# Side-chain replacements in a nanobody against a DUF222 protein

The target is a bacterial DUF222 domain-containing protein.

Target sequence: MSQTAPVAPSTDSVRAWYDQALVEDAMVYDITREAATVLSSLLLTRMSEATDDGAREHWAARRRLVKQQTKALDPADRAGLIAQQQAWVHEAQALTDLPLT

Starting nanobody, numbered sequentially along the chain: QVQLVESGGGLVQPGGSLRLSCAASGFLVDLLALNWVRQPPGKGLEWVSAIIGDGGRAYYADSVEGRFTIIRDNDKKMVYLQMTSLKTEDTAVYYCARVAGFDPSLDSYLFDPEGQGTQVTVSS

A model of the two together, with the target as the first chain:
Amino acid sequence: MSQTAPVAPSTDSVRAWYDQALVEDAMVYDITREAATVLSSLLLTRMSEATDDGAREHWAARRRLVKQQTKALDPADRAGLIAQQQAWVHEAQALTDLPLT
Amino acid sequence: QVQLVESGGGLVQPGGSLRLSCAASGFLVDLLALNWVRQPPGKGLEWVSAIIGDGGRAYYADSVEGRFTIIRDNDKKMVYLQMTSLKTEDTAVYYCARVAGFDPSLDSYLFDPEGQGTQVTVSS
């Protein structure tokens, strides 16, 4: 019988299934830093598009929090890095799904 | 917002070399991680290499380390995969991709290959 690996159905959005995508802590840290950069950039866009000072300050305060959280990252804490990374990715997705303008 | 277009595939003999290209454009493309993933015939996606972070650190799957080199050229907005000592097992469609997310049940990252890919065939 053929191997039990999933049949590759289409070229569309086939997700990785394999353990070799298990990455080193250094790579997890780098991916987490990238998530912070993406979120910070989206927040900056929200600040520049805000039409009132209260809204602009809201986005600025959130951006400052991301910076503080980035400084607090522990490169040796893989579980904490992944948790923070997922939270930032979730926030970034929510911003792109709910446009203010 | 990021567009990725692969090229440079072809037919090559075992032991040969080939350089794949990924033309990247869009928001923050110079800072974003870029990955090479591949799909061998009749199999799922397999992660190959990544270049990540503002220092451009390179990572490789065990099966390609020492044979493949990932290179980023920000002036040309290109990422390359220089492949040497090619084996028949390297036969696949190669994609450049961004990380789509992390799946805790798989303890692994998911990749989003948006381009058409480029076919590499290693055959004697």
């Amino acid at each position: 019988m053929s191997q039990t690996a999933p049949v590759a159905p289409s070229t569309d959005s086939v997700r990785a299934w394999y353990d070799q995508a298990l990455v080193e802590d250094a790579m997890v840290y780098d991916i987490t830093r990238e998530a912070a950069t993406v979120l910070s950039s989206l927040l900056l866009t929200r600040m520049s598009e805000a039409t009132d000072d209260g809204a602009r300050e809201h986005w600025a305060a959130r951006r400052r929090l991301v910076k503080q959280q980035t400084k607090a990252l522990d490169p040796a804490d893989r579980a904490g890095l992944i948790a923070q990374q997922q939270a930032w990715v979730h926030e970034a997705q929510a911003l792109t799904d709910l446009p203010l303008t | 917002q990021v567009q990725l277009v692969e090229s440079g595939g072809g037919l090559v003999q075992p032991g040969g070399s080939l350089r794949l290209s990924c033309a990247a454009s869009g928001f923050l493309v110079d800072l974003l991680a870029l990955n090479w993933v591949r799909q061998p015939p009749g199999k799922g996606l397999e992660w190959v290499s990544a270049i990540i972070g503002d220092g451009g650190r390179a990572y490789y799957a065990d099966s390609v380390e020492g044979r493949f080199t990932i290179i980023r050229d920000n002036d040309k907005k290109m990422v390359y995969l220089q492949m040497t000592s090619l084996k028949t097992e390297d036969t696949a469609v190669y994609y450049c991709a961004r990380v789509a997310g992390f799946d805790p049940s798989l303890d692994s990252y998911l990749f989003d290959p948006e381009g058409q890919g480029t076919q590499v065939t290693v055959s004697s």

All structures and binding effects described here are computed predictions, and none has been measured.

## 1. p.Tyr59Gly

Could p.Tyr59Gly boost the binder's predicted affinity? No, it likely reduces binding. The binder's Tyr59 rests against target Glu24, Ala26 and Met27 and hydrogen-bonds to Asp30. Glycine has neither ring nor hydroxyl, which probably explains why the variant cannot be placed reliably on the target. The starting design remains the incumbent, the best so far.

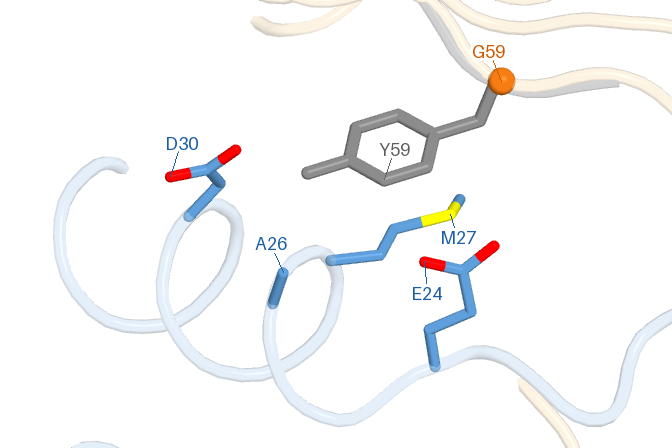
The p.Tyr59Gly variant laid onto the earlier pose, with the old side chain gray, the new residue orange and target Glu24, Ala26, Met27 and Asp30 blue. Throughout, dashed lines are the polar contacts of just the one model drawn; the description keeps to bonds found in a majority of the models.

## 2. p.Pro104Thr

Up, down or flat: where does predicted binding go after p.Pro104Thr? Up. Proline and threonine both only graze target Gln86, so the contacts do not explain the gain. The pose shifts, perhaps because removing proline frees the loop's backbone. Thr104 carries forward in the new incumbent.

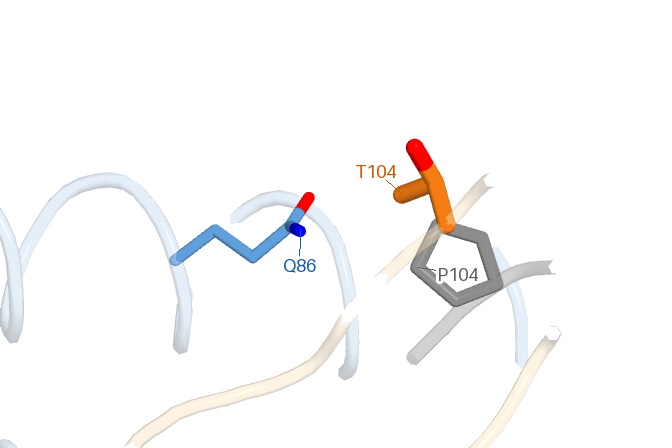
The p.Pro104Thr replacement beside target Gln86.

## 3. p.Asn35Ile and p.Phe102Met

Do p.Asn35Ile and p.Phe102Met together damage binding? They do; predicted binding suffers. The binder adopts a different pose, with Ile35 against target Met27, which Asn35 only brushed. Met102, however, loses phenylalanine's packing with target Ile82 and Gln86 and its backbone hydrogen bond to Gln86. That loss may outweigh the gain, though the two effects cannot be separated.

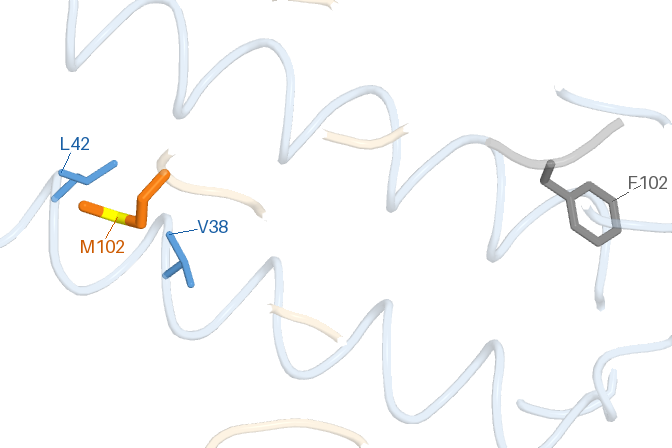
The p.Phe102Met replacement with target Val38 and Leu42, the old binder laid onto the new pose.

## 4. p.Leu106Arg and p.Tyr109Phe

Could p.Leu106Arg with p.Tyr109Phe strengthen binding? No, the pair is predicted to weaken it. The binder's Leu106 skims target Tyr18, whereas arginine finds no lasting partner. In a shifted pose, Phe109 keeps target Val23 and Ile31 and adds Val28, but gives up tyrosine's packing and hydrogen bond with Gln85. This pair alone cannot show which replacement is responsible.

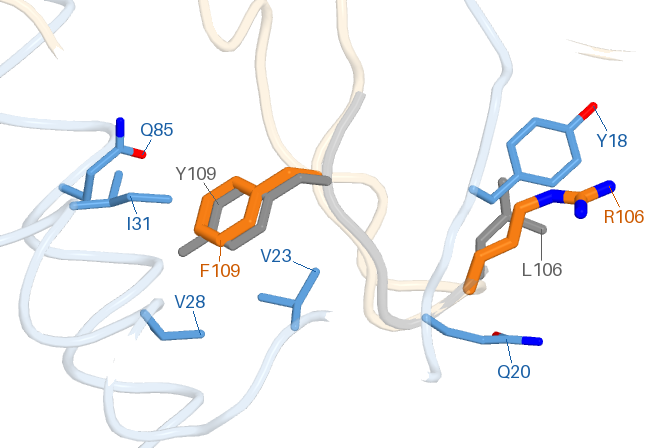
The p.Tyr109Phe and p.Leu106Arg replacements among target Tyr18, Val23, Val28, Ile31 and Gln85.

## 5. p.Phe102Tyr

Is modelled binding up, down or flat after p.Phe102Tyr? About flat. Tyrosine preserves the packing with target Ile82 and Gln86 and the backbone hydrogen bond, and also reaches Gln20. As the pose shifts, binder Leu28 meets target Val38 and binder Ile52 meets target Met27. Either aromatic ring seems to serve, and the incumbent keeps phenylalanine.

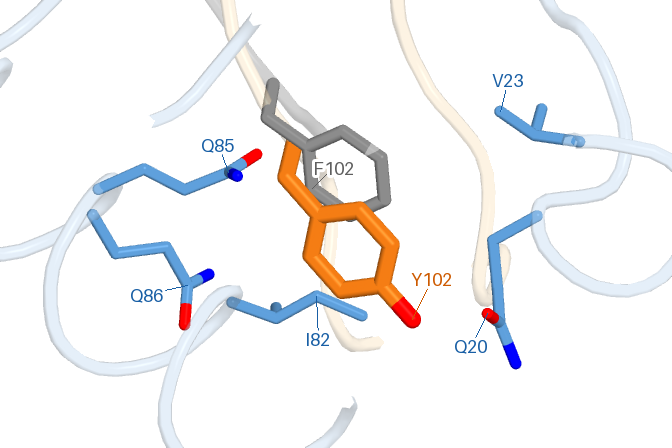
The p.Phe102Tyr replacement with target Gln20, Ile82 and Gln86.

## 6. p.Tyr109Phe

Does p.Tyr109Phe alone damage binding? It doesn't; predicted binding is stable. The hydrogen bond to target Gln85 goes, but the pose adjusts, the ring gains target Val28, and binder Val99 meets target Ile31. Hydrophobic packing plausibly compensates. The loss in variant 4 therefore points to Arg106 or to the combination. Tyr109 stays.

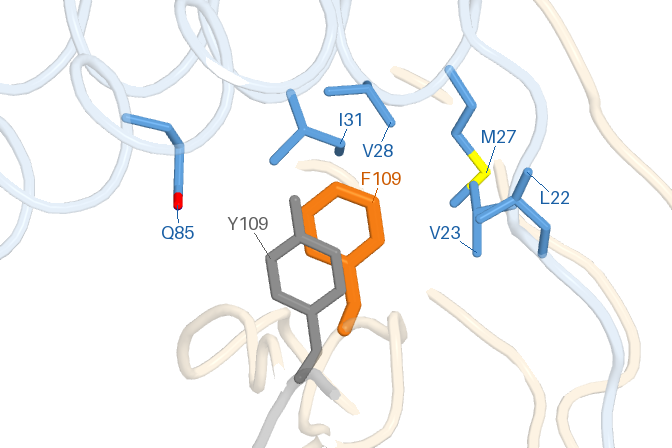
The p.Tyr109Phe replacement with target Val23, Val28, Ile31 and Gln85.

## 7. p.Ile52Asp

Could p.Ile52Asp raise predicted affinity? No, it likely lowers it sharply. The binder's Ile52 lies against target Asp30, and with aspartate there, no dependable pose emerges. A carboxylate so near target Asp30 and Glu34 would probably be repelled, while also removing a nonpolar packing surface.

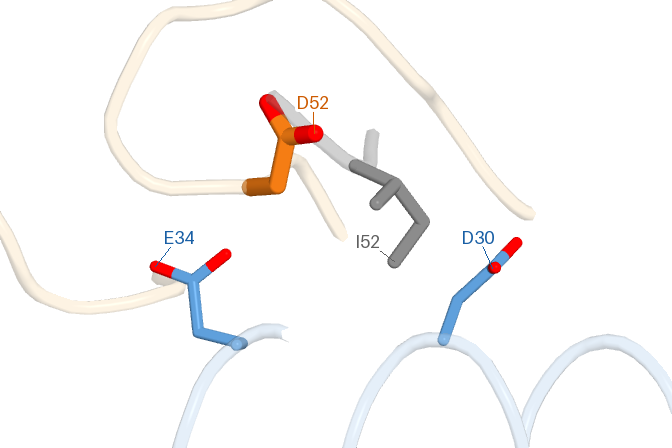
The p.Ile52Asp replacement near target Asp30 and Glu34.

## 8. p.Tyr59Phe and p.Tyr109Thr

Up, down or flat: what is predicted for p.Tyr59Phe with p.Tyr109Thr? Far down, and the pose becomes uncertain. The incumbent's Tyr59 hydrogen-bonds to target Asp30 and the backbone of Ala26 and Met27, and phenylalanine has no hydroxyl to offer them. Thr109 lacks the ring that lay against target Val23, Ile31 and Gln85. Two anchors may be weakened at once, in unknown proportions.

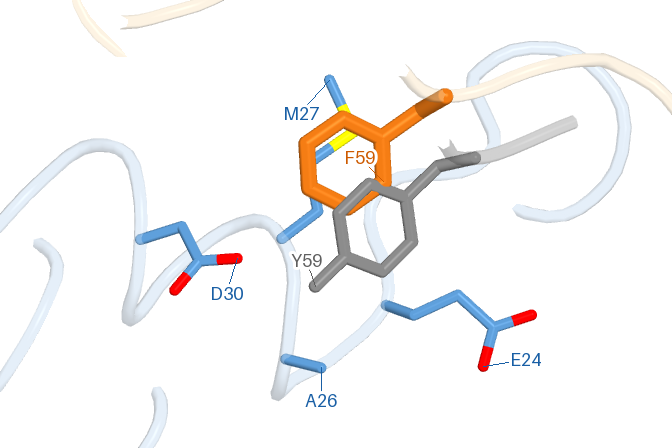
The p.Tyr59Phe replacement with target Glu24, Ala26, Met27 and Asp30.

## 9. p.Leu28Asn and p.Ala33Tyr

Do p.Leu28Asn and p.Ala33Tyr harm binding? They do; computed binding falls. Asn28 loses leucine's contact with target Ser41. Tyr33 presses on target Ile31 and Glu34, where alanine hardly reached Glu34, but the pose moves and binder Tyr59 loses its packing and hydrogen bond with target Ala26. The bulky ring may displace that anchor, though Asn28 could also contribute.

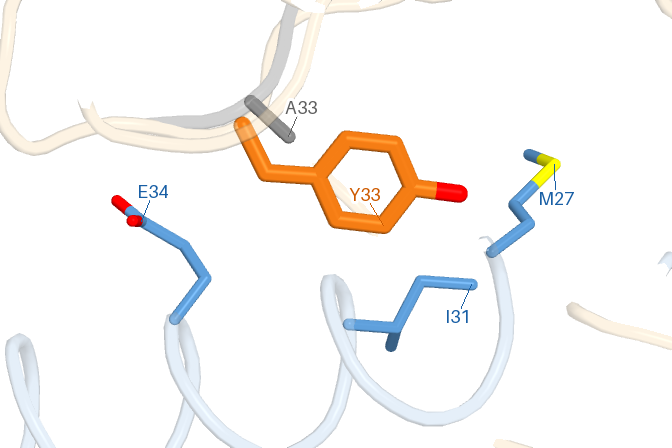
The p.Ala33Tyr replacement with target Met27, Ile31 and Glu34.

## 10. p.Gly53Tyr

Could p.Gly53Tyr boost affinity? No, binding is expected to stay level. Neither glycine nor tyrosine makes a persistent contact with the target, so the added ring apparently has nothing to grip or disturb. The incumbent is unchanged.

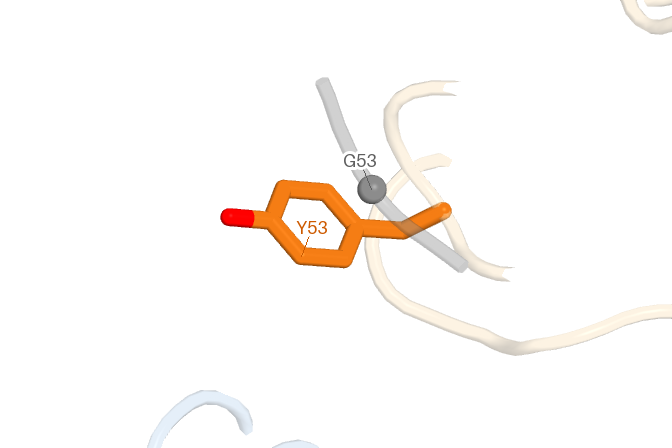
The p.Gly53Tyr replacement, with no target residue close enough to draw.

## 11. p.Ala33Arg

Does predicted binding go up, go down or stay flat with p.Ala33Arg? It goes down. The binder's Ala33 sits just within reach of target Glu34, so a positive charge might seem a natural partner. Yet the variant has no reliable pose, suggesting that arginine is too large for the space.

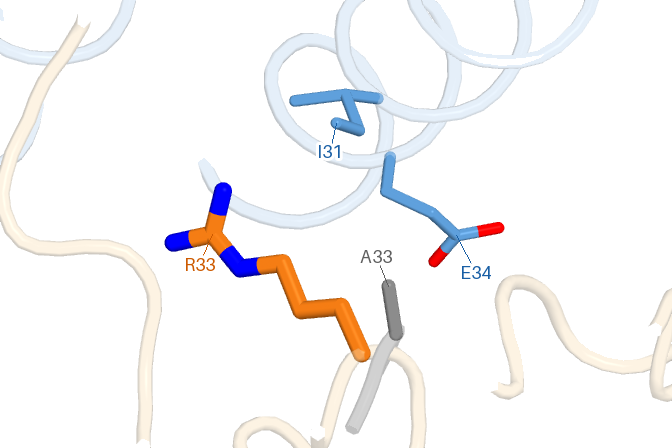
The p.Ala33Arg replacement beside target Ile31 and Glu34.

## 12. p.Phe102Thr

Does p.Phe102Thr damage binding? It does; modelled binding suffers. Threonine loses the hold on target Ile82 and Gln86. The binder shifts, bringing its Phe27 to target Gln93 and Thr96 and its Ala33 to target Ile31. Meanwhile its Trp47 leaves target Met27 and its Tyr59 leaves target Ala26. Together with the methionine and tyrosine variants, this suggests that a ring at 102 steadies the wider interface.

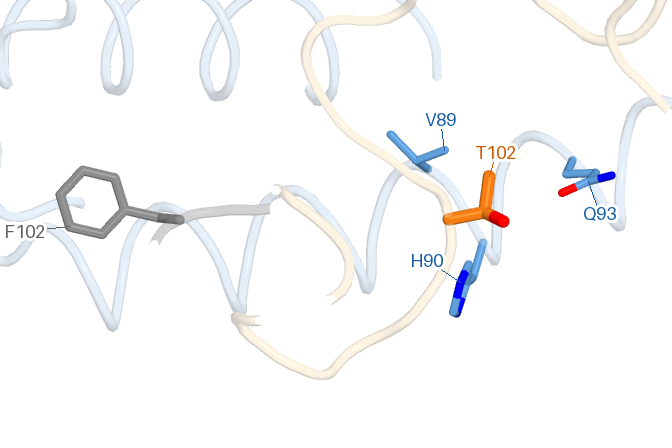
The p.Phe102Thr replacement with target Val89, His90 and Gln93, the old binder laid onto the new pose.

## 13. p.Leu28Tyr

Could p.Leu28Tyr improve predicted affinity? No, binding likely stays level. In a shifted pose, tyrosine keeps leucine's contact with target Ser41, adds Leu42 and hydrogen-bonds to Thr45. The contacts do not explain why these additions bring no clear gain. Leu28 stays.

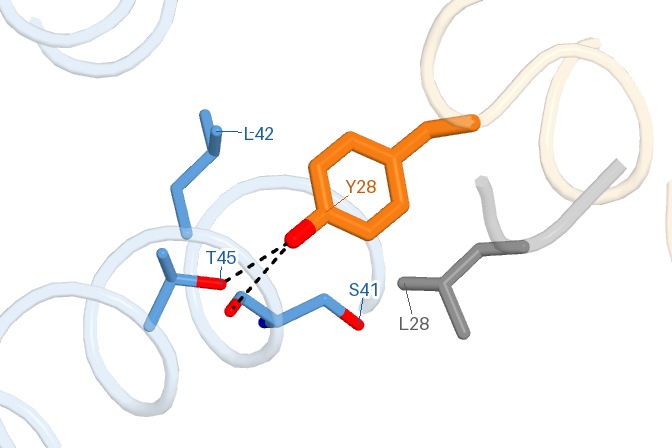
The p.Leu28Tyr replacement with target Ser41, Leu42 and Thr45.

## 14. p.Phe27Tyr

Up, down or flat: how does computed binding move after p.Phe27Tyr? Up. The incumbent's Phe27 has no consistent partner, while tyrosine hydrogen-bonds to target Thr45. The pose shifts and salt bridges form from binder Asp107 to target Arg78 and from binder Asp112 to target Arg15. The hydroxyl may favor an orientation that brings these charges together. Tyr27 joins Thr104 in the incumbent.

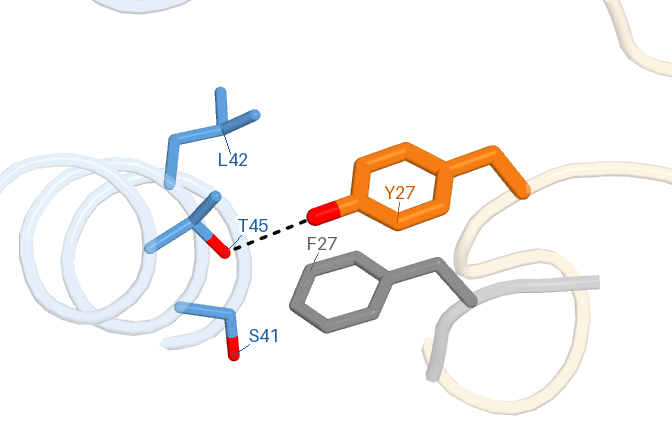
The p.Phe27Tyr replacement with target Ser41, Leu42 and Thr45.

## 15. p.Ala33Arg alongside Tyr27

Does p.Ala33Arg damage binding in this new incumbent? It does; predicted binding suffers badly. Arginine keeps the backbone hydrogen bond that Ala33 now makes to target Glu34, and adds packing with Ile31 and Glu34. But binder Tyr27 loses its bond to target Thr45, and binder Tyr59 its bond to the backbone of target Met27. Making room for bulk here seems to cost better interactions elsewhere.

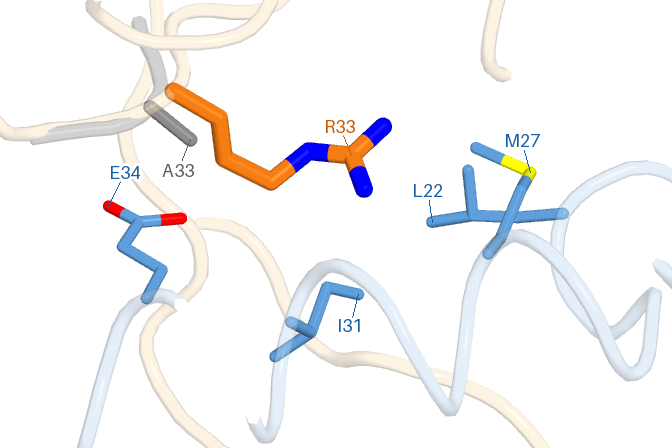
The p.Ala33Arg replacement with target Leu22, Met27, Ile31 and Glu34.

## 16. p.Leu28His

Could p.Leu28His tighten binding? No, it is predicted to loosen it. The binder's Leu28 now nestles against target Ser41 and Leu42, and histidine trades that for a hydrogen bond to Ser41. Binder Leu45 also leaves target Val14, and binder Asp112 loses its salt bridge to target Arg15. A polar bond appears a poor substitute for packing on this helix.

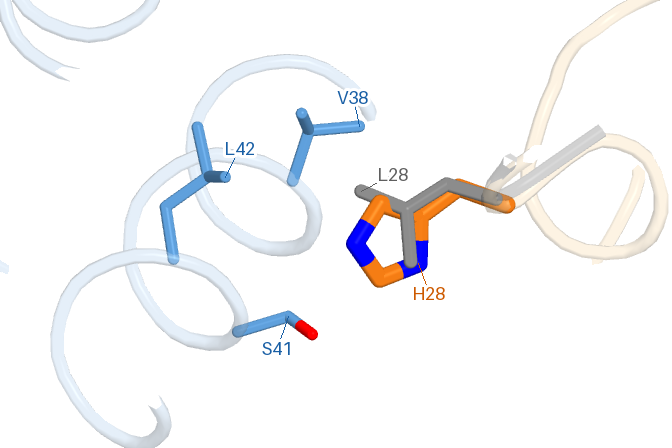
The p.Leu28His replacement with target Val38, Ser41 and Leu42.

## 17. p.Asp107Val

Is predicted binding up, down or flat after p.Asp107Val? Steeply down. Uncharged valine cannot reproduce the salt bridge between binder Asp107 and target Arg78, and the variant settles into no convincing pose. That charge pair probably anchors the loop.

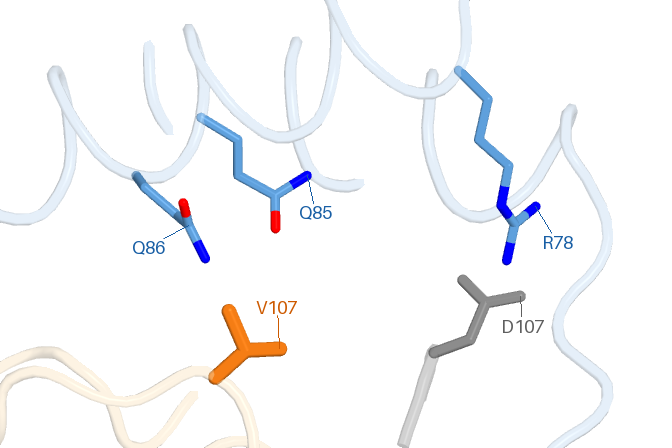
The p.Asp107Val variant laid onto the earlier pose, with target Arg78, Gln85 and Gln86.

## 18. p.Leu28Trp

Does p.Leu28Trp hurt binding? It does; modelled binding weakens. Tryptophan contacts target Ser41 and Leu42 just as leucine does, but the pose shifts and binder Leu45 parts from target Val14. Tyrosine was tolerated in an earlier incumbent, so the larger double ring may exceed the room available beside binder Tyr27.

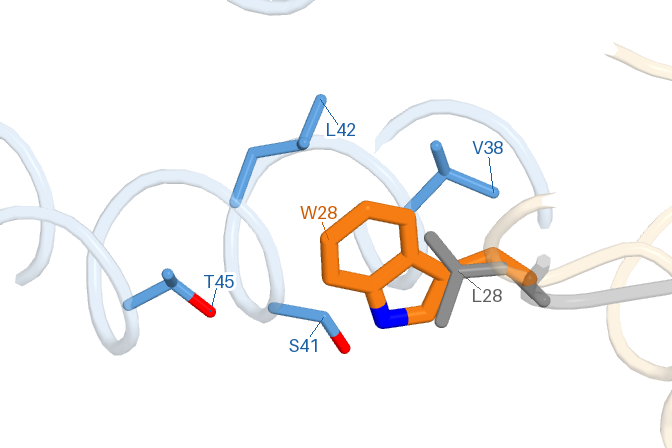
The p.Leu28Trp replacement with target Val38, Ser41, Leu42 and Thr45.

## 19. p.Ala33Thr and p.Ser108Thr

Could p.Ala33Thr with p.Ser108Thr boost predicted affinity? Yes, it likely does. Thr33 keeps the backbone hydrogen bond to target Glu34 and adds another through its side chain. Thr108 leans on target Tyr18 as serine did, while binder Leu45 loses target Val14. A compact hydroxyl plausibly suits Glu34 without crowding it, but neither replacement is tested alone. Both carry forward.

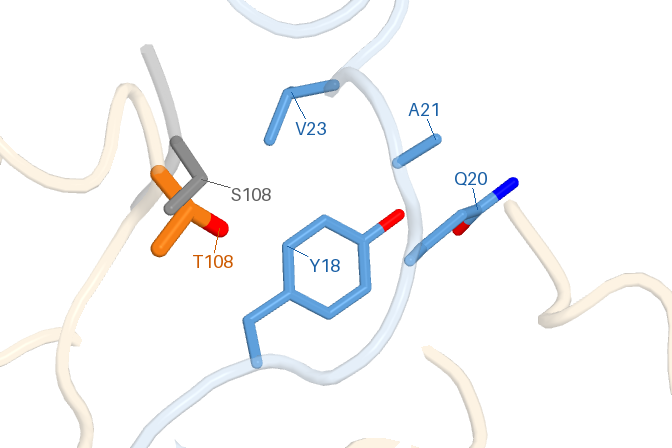
The p.Ser108Thr replacement with target Tyr18, Gln20, Ala21 and Val23.

## What the predictions favor

The best design is variant 19, which carries p.Phe27Tyr, p.Ala33Thr, p.Pro104Thr and p.Ser108Thr. Its predicted binding is far better than that of the starting nanobody, and its interface is modelled with moderate confidence.

Final sequence: QVQLVESGGGLVQPGGSLRLSCAASGYLVDLLTLNWVRQPPGKGLEWVSAIIGDGGRAYYADSVEGRFTIIRDNDKKMVYLQMTSLKTEDTAVYYCARVAGFDTSLDTYLFDPEGQGTQVTVSS

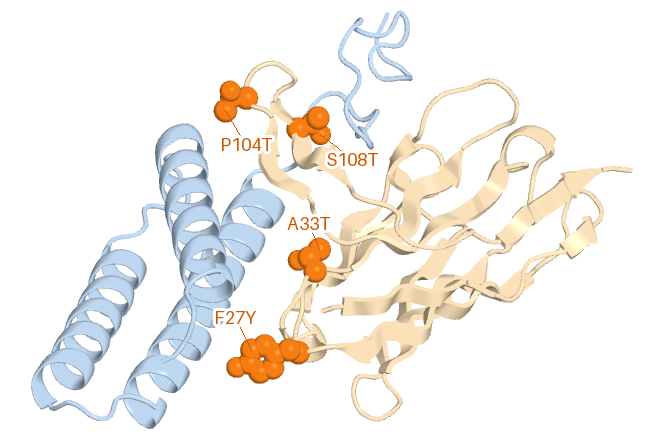
The final complex, with the target pale blue, the binder pale orange and side chains that differ from the start as orange spheres.

Along the target's acidic helical face, the predictions favor a binder with tyrosine at 59, packing on Glu24, Ala26 and Met27 and hydrogen-bonding to Asp30. Binder Ile52 supplies nonpolar packing against Asp30, and binder Arg57, which was never varied, forms a salt bridge with it. Position 33 does best small, with threonine able to hydrogen-bond to target Glu34.

Farther along that helix, they favor binder Tyr27 reaching target Thr45 and binder Leu28 covering target Ser41 and Leu42. In the binder's long loop, they favor an aromatic ring at 102 against target Ile82, threonine over proline at 104, and aspartate at 107 opposite target Arg78. Binder Thr108 rests on target Tyr18, and either tyrosine or phenylalanine at 109 suits target Val23 and Ile31.

The predictions argue against a negative charge at binder position 52, bulk at 33, histidine or tryptophan at 28, removing the charge at 107, and stripping the rings from 59 or 102. Added contacts tend not to help when they come at the expense of these anchors.